How does a nanobody grip a surface where helices and loops put oily side chains right beside charged and polar ones? It has to cover the former while finding partners for the latter, which give up their water when buried. That is the problem posed by this site on an ECF-subfamily RNA polymerase sigma-70 factor from Nocardioides. Every structure and outcome here is a model's prediction, and none comes from experiment.

The target: MDADQFEACWHAHIRRVVAYAERHVGRDASYDVAASTFLTAWRTWETIPSEPLPWLISVARGHVRNHHRSLRRRAGLEQRLELLDTSAATGADTGVTATERAEALRVLAAMPEQDREALLLVAWEGLTTEQAAEVLGCRPGTLRMRLHRARARIESTSSNPLPLSRSVQ

The starting nanobody, which is our first working design: QVQLQESGGGLVQAGGSLRLSCAASGITISNYSMAWYRQTPGKQRERIAIIFSWGSTEYVDSVKGRFTISRDDAKNTMYLQMNSLIPEDTAVYYCNLILIRDGDVPQFWGRGTQVTVSS

A model of the two together, with the target as the first chain:
Amino acid sequence: MDADQFEACWHAHIRRVVAYAERHVGRDASYDVAASTFLTAWRTWETIPSEPLPWLISVARGHVRNHHRSLRRRAGLEQRLELLDTSAATGADTGVTATERAEALRVLAAMPEQDREALLLVAWEGLTTEQAAEVLGCRPGTLRMRLHRARARIESTSSNPLPLSRSVQ
Amino acid sequence: QVQLQESGGGLVQAGGSLRLSCAASGITISNYSMAWYRQTPGKQRERIAIIFSWGSTEYVDSVKGRFTISRDDAKNTMYLQMNSLIPEDTAVYYCNLILIRDGDVPQFWGRGTQVTVSS
Repeated sequence: MDADQFEACWHAHIRRVVAYAERHVGRDASYDVAASTFLTAWRTWETIPSEPLPWLISVARGHVRNHHRSLRRRAGLEQRLELLDTSAATGADTGVTATERAEALRVLAAMPEQDREALLLVAWEGLTTEQAAEVLGCRPGTLRMRLHRARARIESTSSNPLPLSRSVQ
Repeated sequence: QVQLQESGGGLVQAGGSLRLSCAASGITISNYSMAWYRQTPGKQRERIAIIFSWGSTEYVDSVKGRFTISRDDAKNTMYLQMNSLIPEDTAVYYCNLILIRDGDVPQFWGRGTQVTVSS
């Protein structure tokens, strides 16, 4: 294990991993998710791709899902959607009404989880389709199909389409 | 239980070719990343090729262009085609299967197969 390579990876990607975690579990839990992600990276360094960010987000996704399972004992789907709504509002323009936002969140909540995840990785994390496929462990063709279905669902239910927030770099 | 079984190793002259196979049982490989590692005595294992669950591949520079990793999902088997072999490729070659599960990365290993490249 080369500690210099690990340190370089940490410096290059810690901010993106924390931002991903914060969008899904909130600030308080995001540091634990990020720490656990990089601990896993240290332990399994030899398995990491040369471009490690999608791999890191895939591991972080596992910790986010673990956190959400704990929340289900104490909080329901509505609370998780409110957290997503807060994340979507960050950096968003002011042209969307509260009613339009609520409708968009309802559409997101109603679509299959795999299609929603694909859309959010591209729209919120700013990942390419290839990178999002890496995160989800599927082929790019599968990822494109999921995106197509997610976008079609958004377009079919919206006479006032919600602009999805774009990730700030 | 997951088992990985390598085959196809042996003695080969420099410049020759060899194809390693890794047959998996107890798990369907199509949704997982798999890799080939090699180890020479006194050194740590080195990942030389990986095929990711989404289909992309990576190689270390010393084998790039000479070795090709592939898999056949119908046979539940991964391969390493090794061309233009040189004595420095002499090593024990290991098959590795990698999962990302619940924030952890469990791995499974084969027992290894010896490849010896003579001058």

Residues are numbered sequentially along each chain, not by an antibody scheme.

## Two swaps in CDR2

What happens if the binder takes W54Y and E58Q together? The pair is predicted to be severely damaging. Binder W54 rests against target E134, while E58 lies along target P49 and S50 and hydrogen-bonds to the serine's side chain and backbone. The variant has no reliable placement. Losing the charge at 58 may weaken those bonds, but the two swaps cannot be separated.

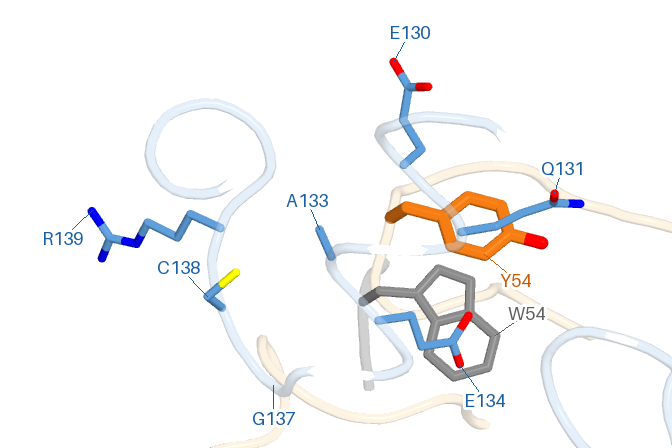
W54Y near target E130, A133 and E134, with the old side chain gray, the new one orange and target residues blue. In every panel, a dashed line is a polar contact in that particular model; the text goes by what most predictions agree on, which may be fewer bonds.

## Size and polarity in CDR3

How about I100W with V105S? This design is expected to hurt badly, and it finds no dependable pose. Binder I100 nestles against target W55, S58 and V59, and V105 against T44 and W55. Tryptophan may crowd this largely hydrophobic patch, while serine offers it little nonpolar surface.

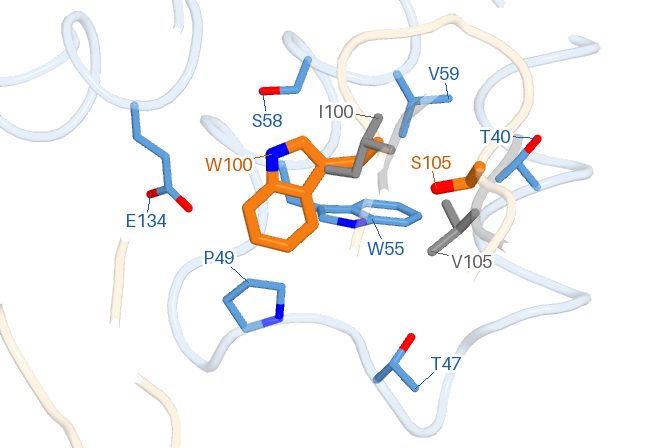
I100W and V105S with target T40, W55, S58 and V59.

## Leucine at 104

What does D104L do alone? It is predicted to be damaging. Binder D104 forms a salt bridge with target R43, whereas leucine makes no lasting contact. Binder I50 gains a contact with target P49, which apparently does not make up for the lost charge pair.

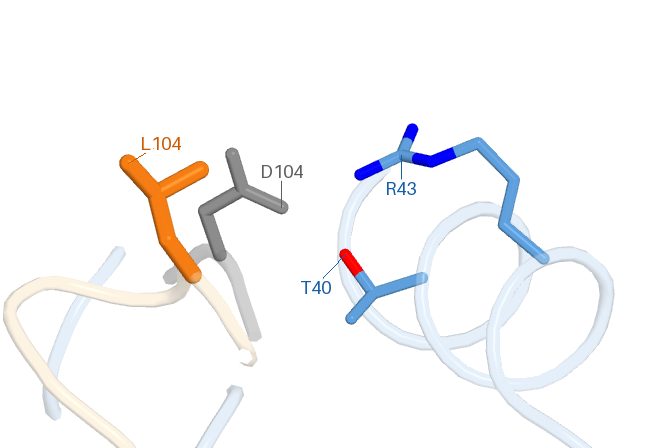
D104L beside target T40 and R43.

## Leucine at 52

And F52L, also in isolation? The swap is predicted to be advantageous, and it enters the working design. Both side chains lie against target P49, a natural partner for a nonpolar group, and binder W54 now also reaches target P140. Perhaps the smaller leucine lets CDR2 settle more comfortably.

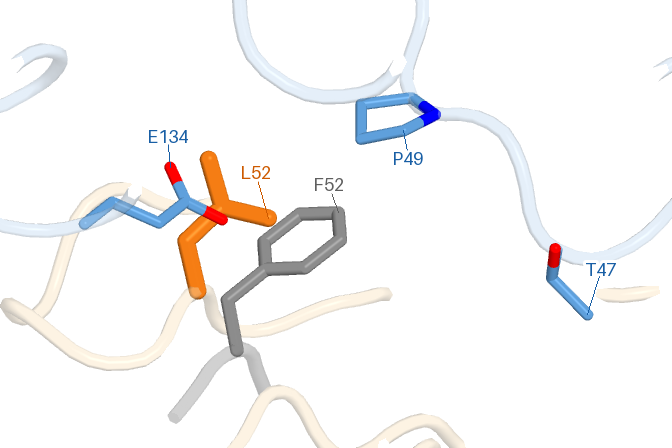
F52L with target T47, P49 and E134.

## Lysine at 52

Can the same position take L52K? We expect this to hurt greatly. Leucine covers target P49, but with lysine the complex cannot be modelled with confidence. Since phenylalanine and leucine both fit, the likely trouble is a charge pressed against the proline ring.

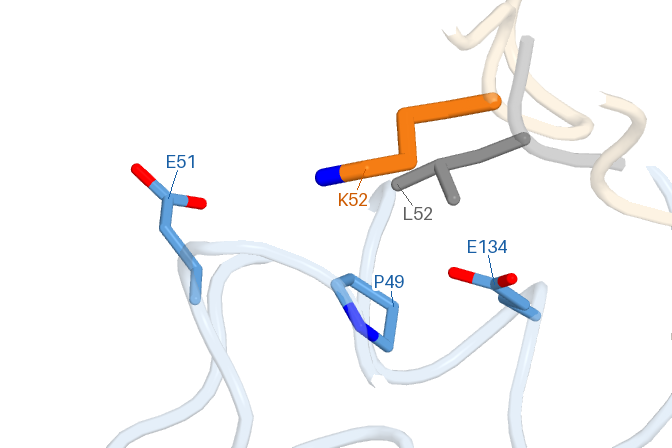
L52K near target P49, E51 and E134.

## Across CDR2 and CDR3

What follows from S53G, I100F and Q107R at once? The trio is predicted to be highly damaging, leaving the binder's position uncertain. Beforehand, binder S53 grazes target E134, I100 sits on the W55 patch and Q107 leans on T47. Added flexibility, a bulky ring or a new charge could each be responsible.

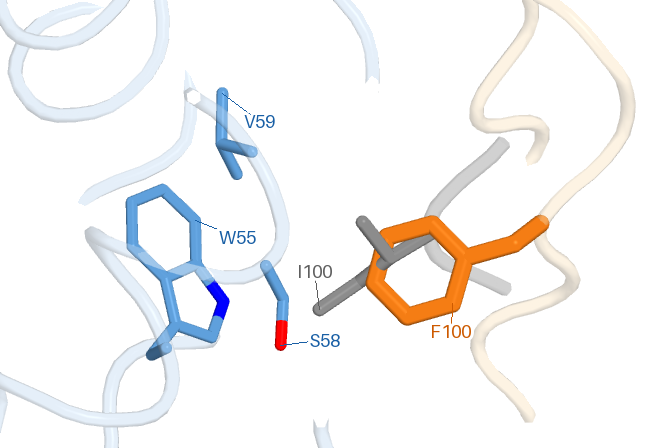
I100F by target W55, S58 and V59, with the variant laid onto the earlier design's pose.

## The tip of CDR3

What if D102G accompanies G103P? A heavily damaging effect is predicted, with no trustworthy pose. Binder D102 pairs with target R69 and bonds through its backbone to N66, while the backbone of G103 bonds to target T40 and H63. Glycine at 102 cannot make the salt bridge, and proline at 103 has no amide hydrogen to donate, so either could loosen the loop.

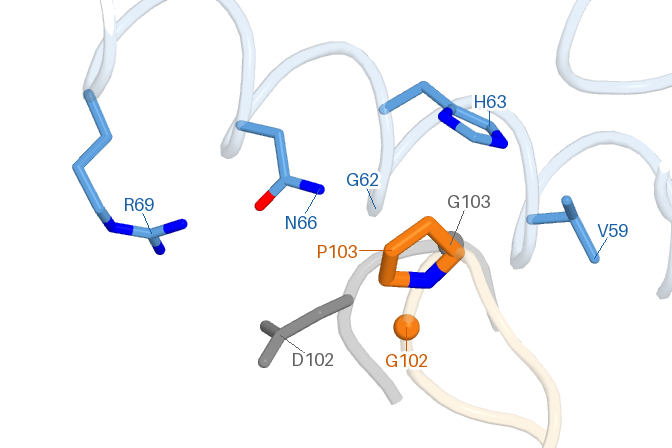
D102G and G103P among target H63, N66 and R69.

## Three swaps along CDR3

How does the binder fare with I98L, I100L and D102A? Together they are expected to hurt severely, and no clear binding mode emerges. Binder I98 lies on target T47, I100 on the W55 patch and D102 against R69. The leucines keep the volume but move the branch point, and alanine drops the charge; any of these may matter.

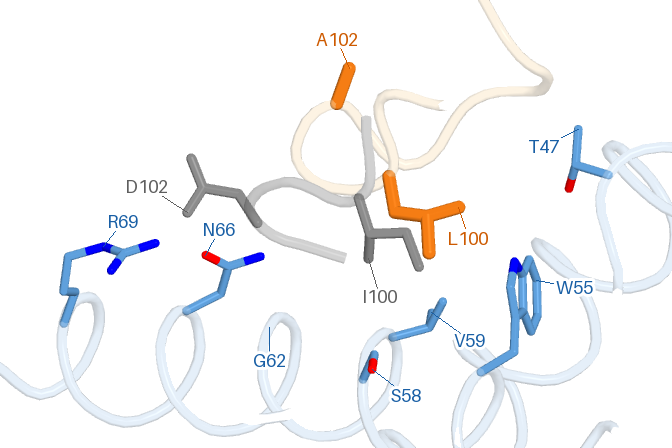
I100L and D102A near target W55, V59 and R69, with the variant laid onto the earlier design's pose.

## Aspartate at 58

What about E58D, which keeps the charge? It is predicted to be very damaging. Aspartate still hydrogen-bonds to target S50, but it loses glutamate's bond to that residue's backbone and its snug fit along P49 and S50. Being one carbon shorter, it probably cannot reach far enough.

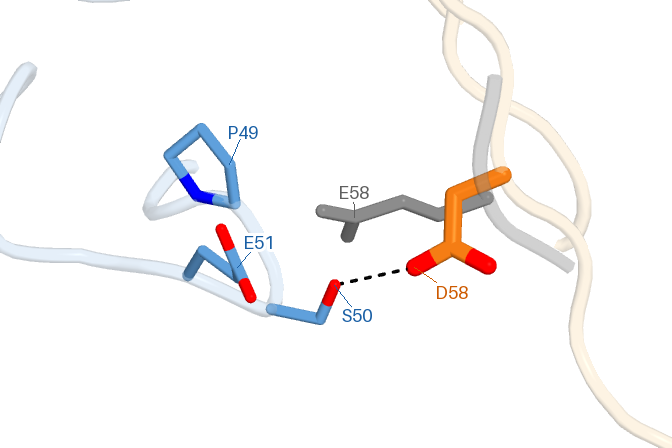
E58D beside target P49, S50 and E51.

## Valine at 100

Does one carbon matter in I100V? The swap is expected to hurt a great deal. Isoleucine touches target W55, S58 and V59, whereas the valine design has no convincing placement. Because this swap comes alone, it suggests that the patch needs isoleucine's full reach.

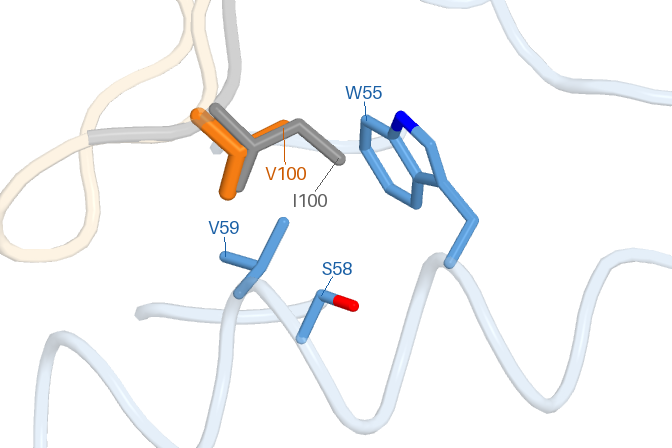
I100V facing target W55, S58 and V59.

## Valine at 50, asparagine at 102

What comes of I50V plus D102N? The prediction is strongly damaging, with the pose unresolved. Binder I50 only brushes target T47 and P49, while D102 holds the salt bridge to R69. Asparagine keeps the shape without the charge, making it the likelier culprit, though I50V cannot be excluded.

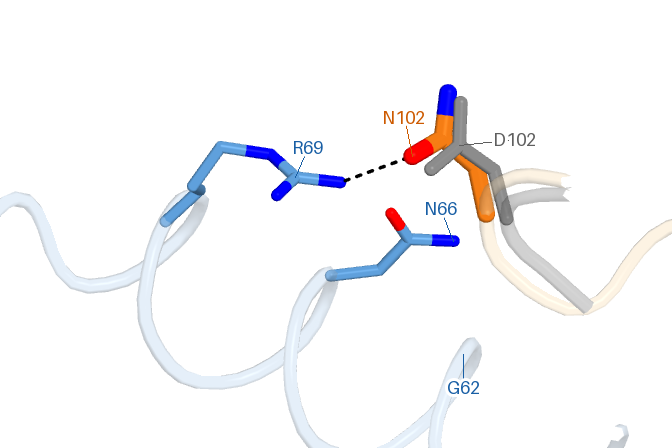
D102N near target G62, N66 and R69.

## Moving an aspartate

Suppose we combine I98P, D102L and G103D: what then? This design is predicted to be deeply damaging, and it cannot be placed reliably. The original residues touch target T47, R69 and N66, and T40 and H63, respectively. Proline may distort the strand, leucine cannot pair with arginine, and aspartate may not fit where glycine does.

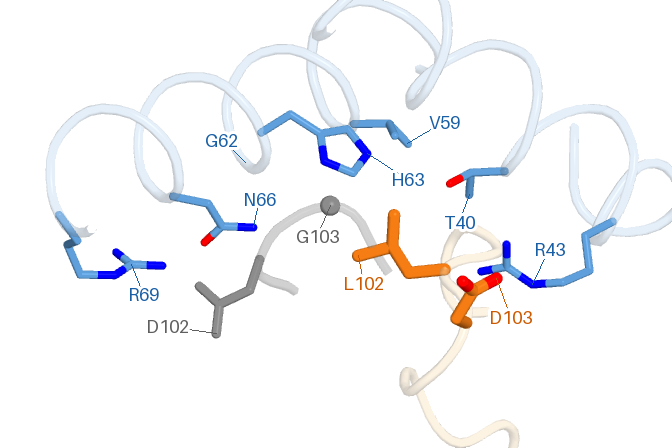
D102L and G103D near target T40, H63, N66 and R69, with the variant laid onto the earlier design's pose.

## Serine at 58, phenylalanine at 100

What is the effect of E58S with I100F? We expect the pair to hurt considerably, and no firm pose appears. Serine is probably too short to copy binder E58's bonds to target S50, and phenylalanine may sit poorly on the W55 patch. Both positions have already proved sensitive to single swaps.

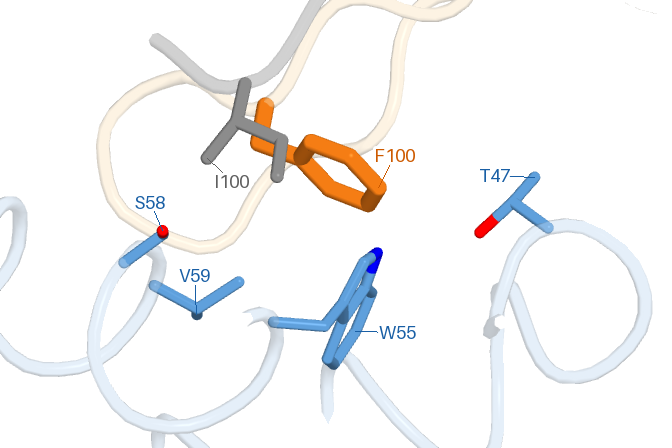
I100F with target T47, W55, S58 and V59, the variant laid onto the earlier design's pose.

## Positions 54, 103 and 104

How do W54Y, G103N and D104Q do together? They are predicted to be severely damaging, leaving the complex ill defined. In the working design, binder W54 lies across target E130, E134 and P140, G103 bonds to T40 and H63, and D104 pairs with R43. All three sets of contacts are at stake, so no single swap can be blamed.

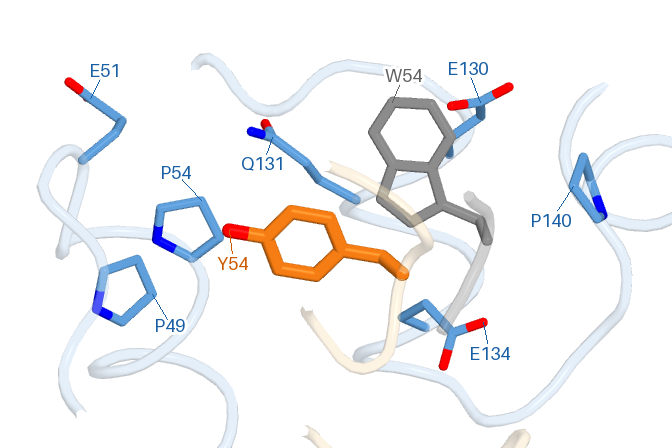
W54Y near target E130, E134 and P140.

## CDR1 and position 99

What do N31G, S33Y and L99V bring? The set is predicted to be advantageous, and all three join the working design. Binder S33 scarcely reaches target E134, but tyrosine hydrogen-bonds to it and lays its ring against P49, serving a polar and a nonpolar neighbour at once. Positions 31 and 99 make no steady contact before or after, so Y33 is the plausible, though unisolated, source of the gain.

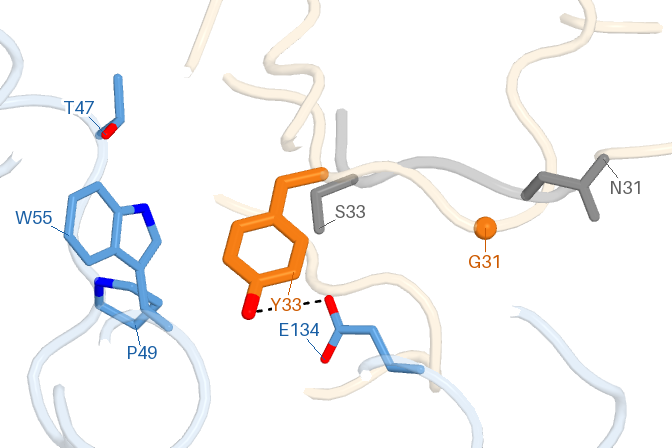
S33Y and N31G, with target P49, W55 and E134.

## Aspartate at 28, asparagine at 54

And T28D with W54N? This pair is expected to help, and both are carried forward. Position 28 has no lasting target contact either way. Where tryptophan simply rests on target E134, asparagine fits against A133 and E134 and hydrogen-bonds to the backbone of E130.

Meanwhile binder Y33 gains target W55 and binder S53 bonds to the backbone of target E134, although framework Y37 loses its bond to the backbone of target E46. The smaller residue may let CDR2 draw closer, but T28D could also contribute.

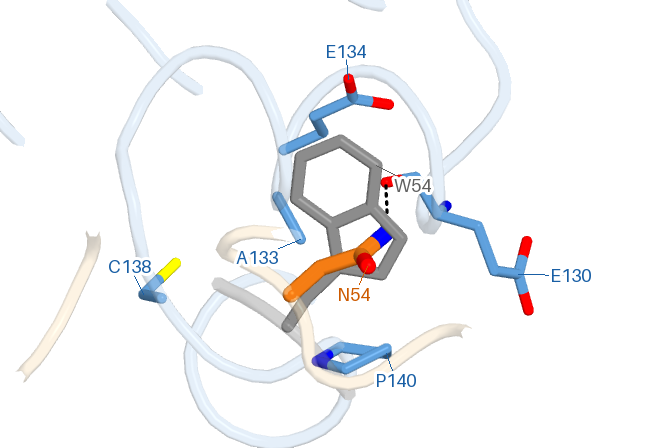
W54N by target E130, A133 and E134, with the old binder laid onto the new pose.

## Leucine at 50, threonine at 104

Where do I50L and D104T leave us? They are predicted to be tolerated, with about the same outcome, so the working design stays unchanged. Binder L50 sits against target P49, where isoleucine only skims T47. Threonine at 104 makes no steady contact, but by now D104 merely grazes target T40 and no longer pairs with R43. That may be why replacing it seems cheaper than before.

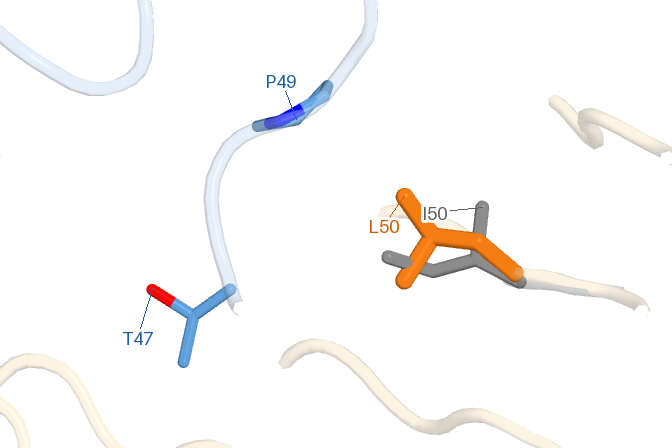
I50L beside target T47 and P49.

## What the target asks for

The best design carries T28D, N31G, S33Y, F52L, W54N and L99V. It is predicted to be far better than the start, with a confidently modelled interface.

Its sequence: QVQLQESGGGLVQAGGSLRLSCAASGIDISGYYMAWYRQTPGKQRERIAIILSNGSTEYVDSVKGRFTISRDDAKNTMYLQMNSLIPEDTAVYYCNLIVIRDGDVPQFWGRGTQVTVSS

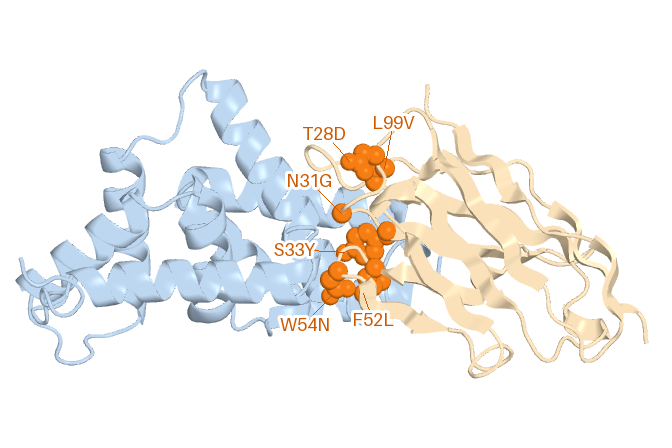
The final complex, with the target pale blue, the binder pale orange and side chains that differ from the start as orange spheres.

The predictions favor a closely fitted hydrophobic center: isoleucine at binder position 100 on target W55, S58 and V59, flanked by binder V105 and I98. At target P49 they favor a compact nonpolar leucine at 52, along with a tyrosine at 33 that also reaches target W55 and E134.

Around that center they favor polar groups of the right length. Binder E58 holds target S50, framework R47 bonds to the backbone of target E46 and I48, and binder S53 and N54 bond to the backbone of target E134 and E130. Binder D102 and G103 tie CDR3 to target R69, N66, H63 and T40, and are worth keeping, although neither is tested alone.

The clearest things to avoid are lysine at 52, a shorter side chain at 58 or 100, and leucine at 104 while aspartate there still pairs with target R43. In these predictions, even one missing carbon can be costly.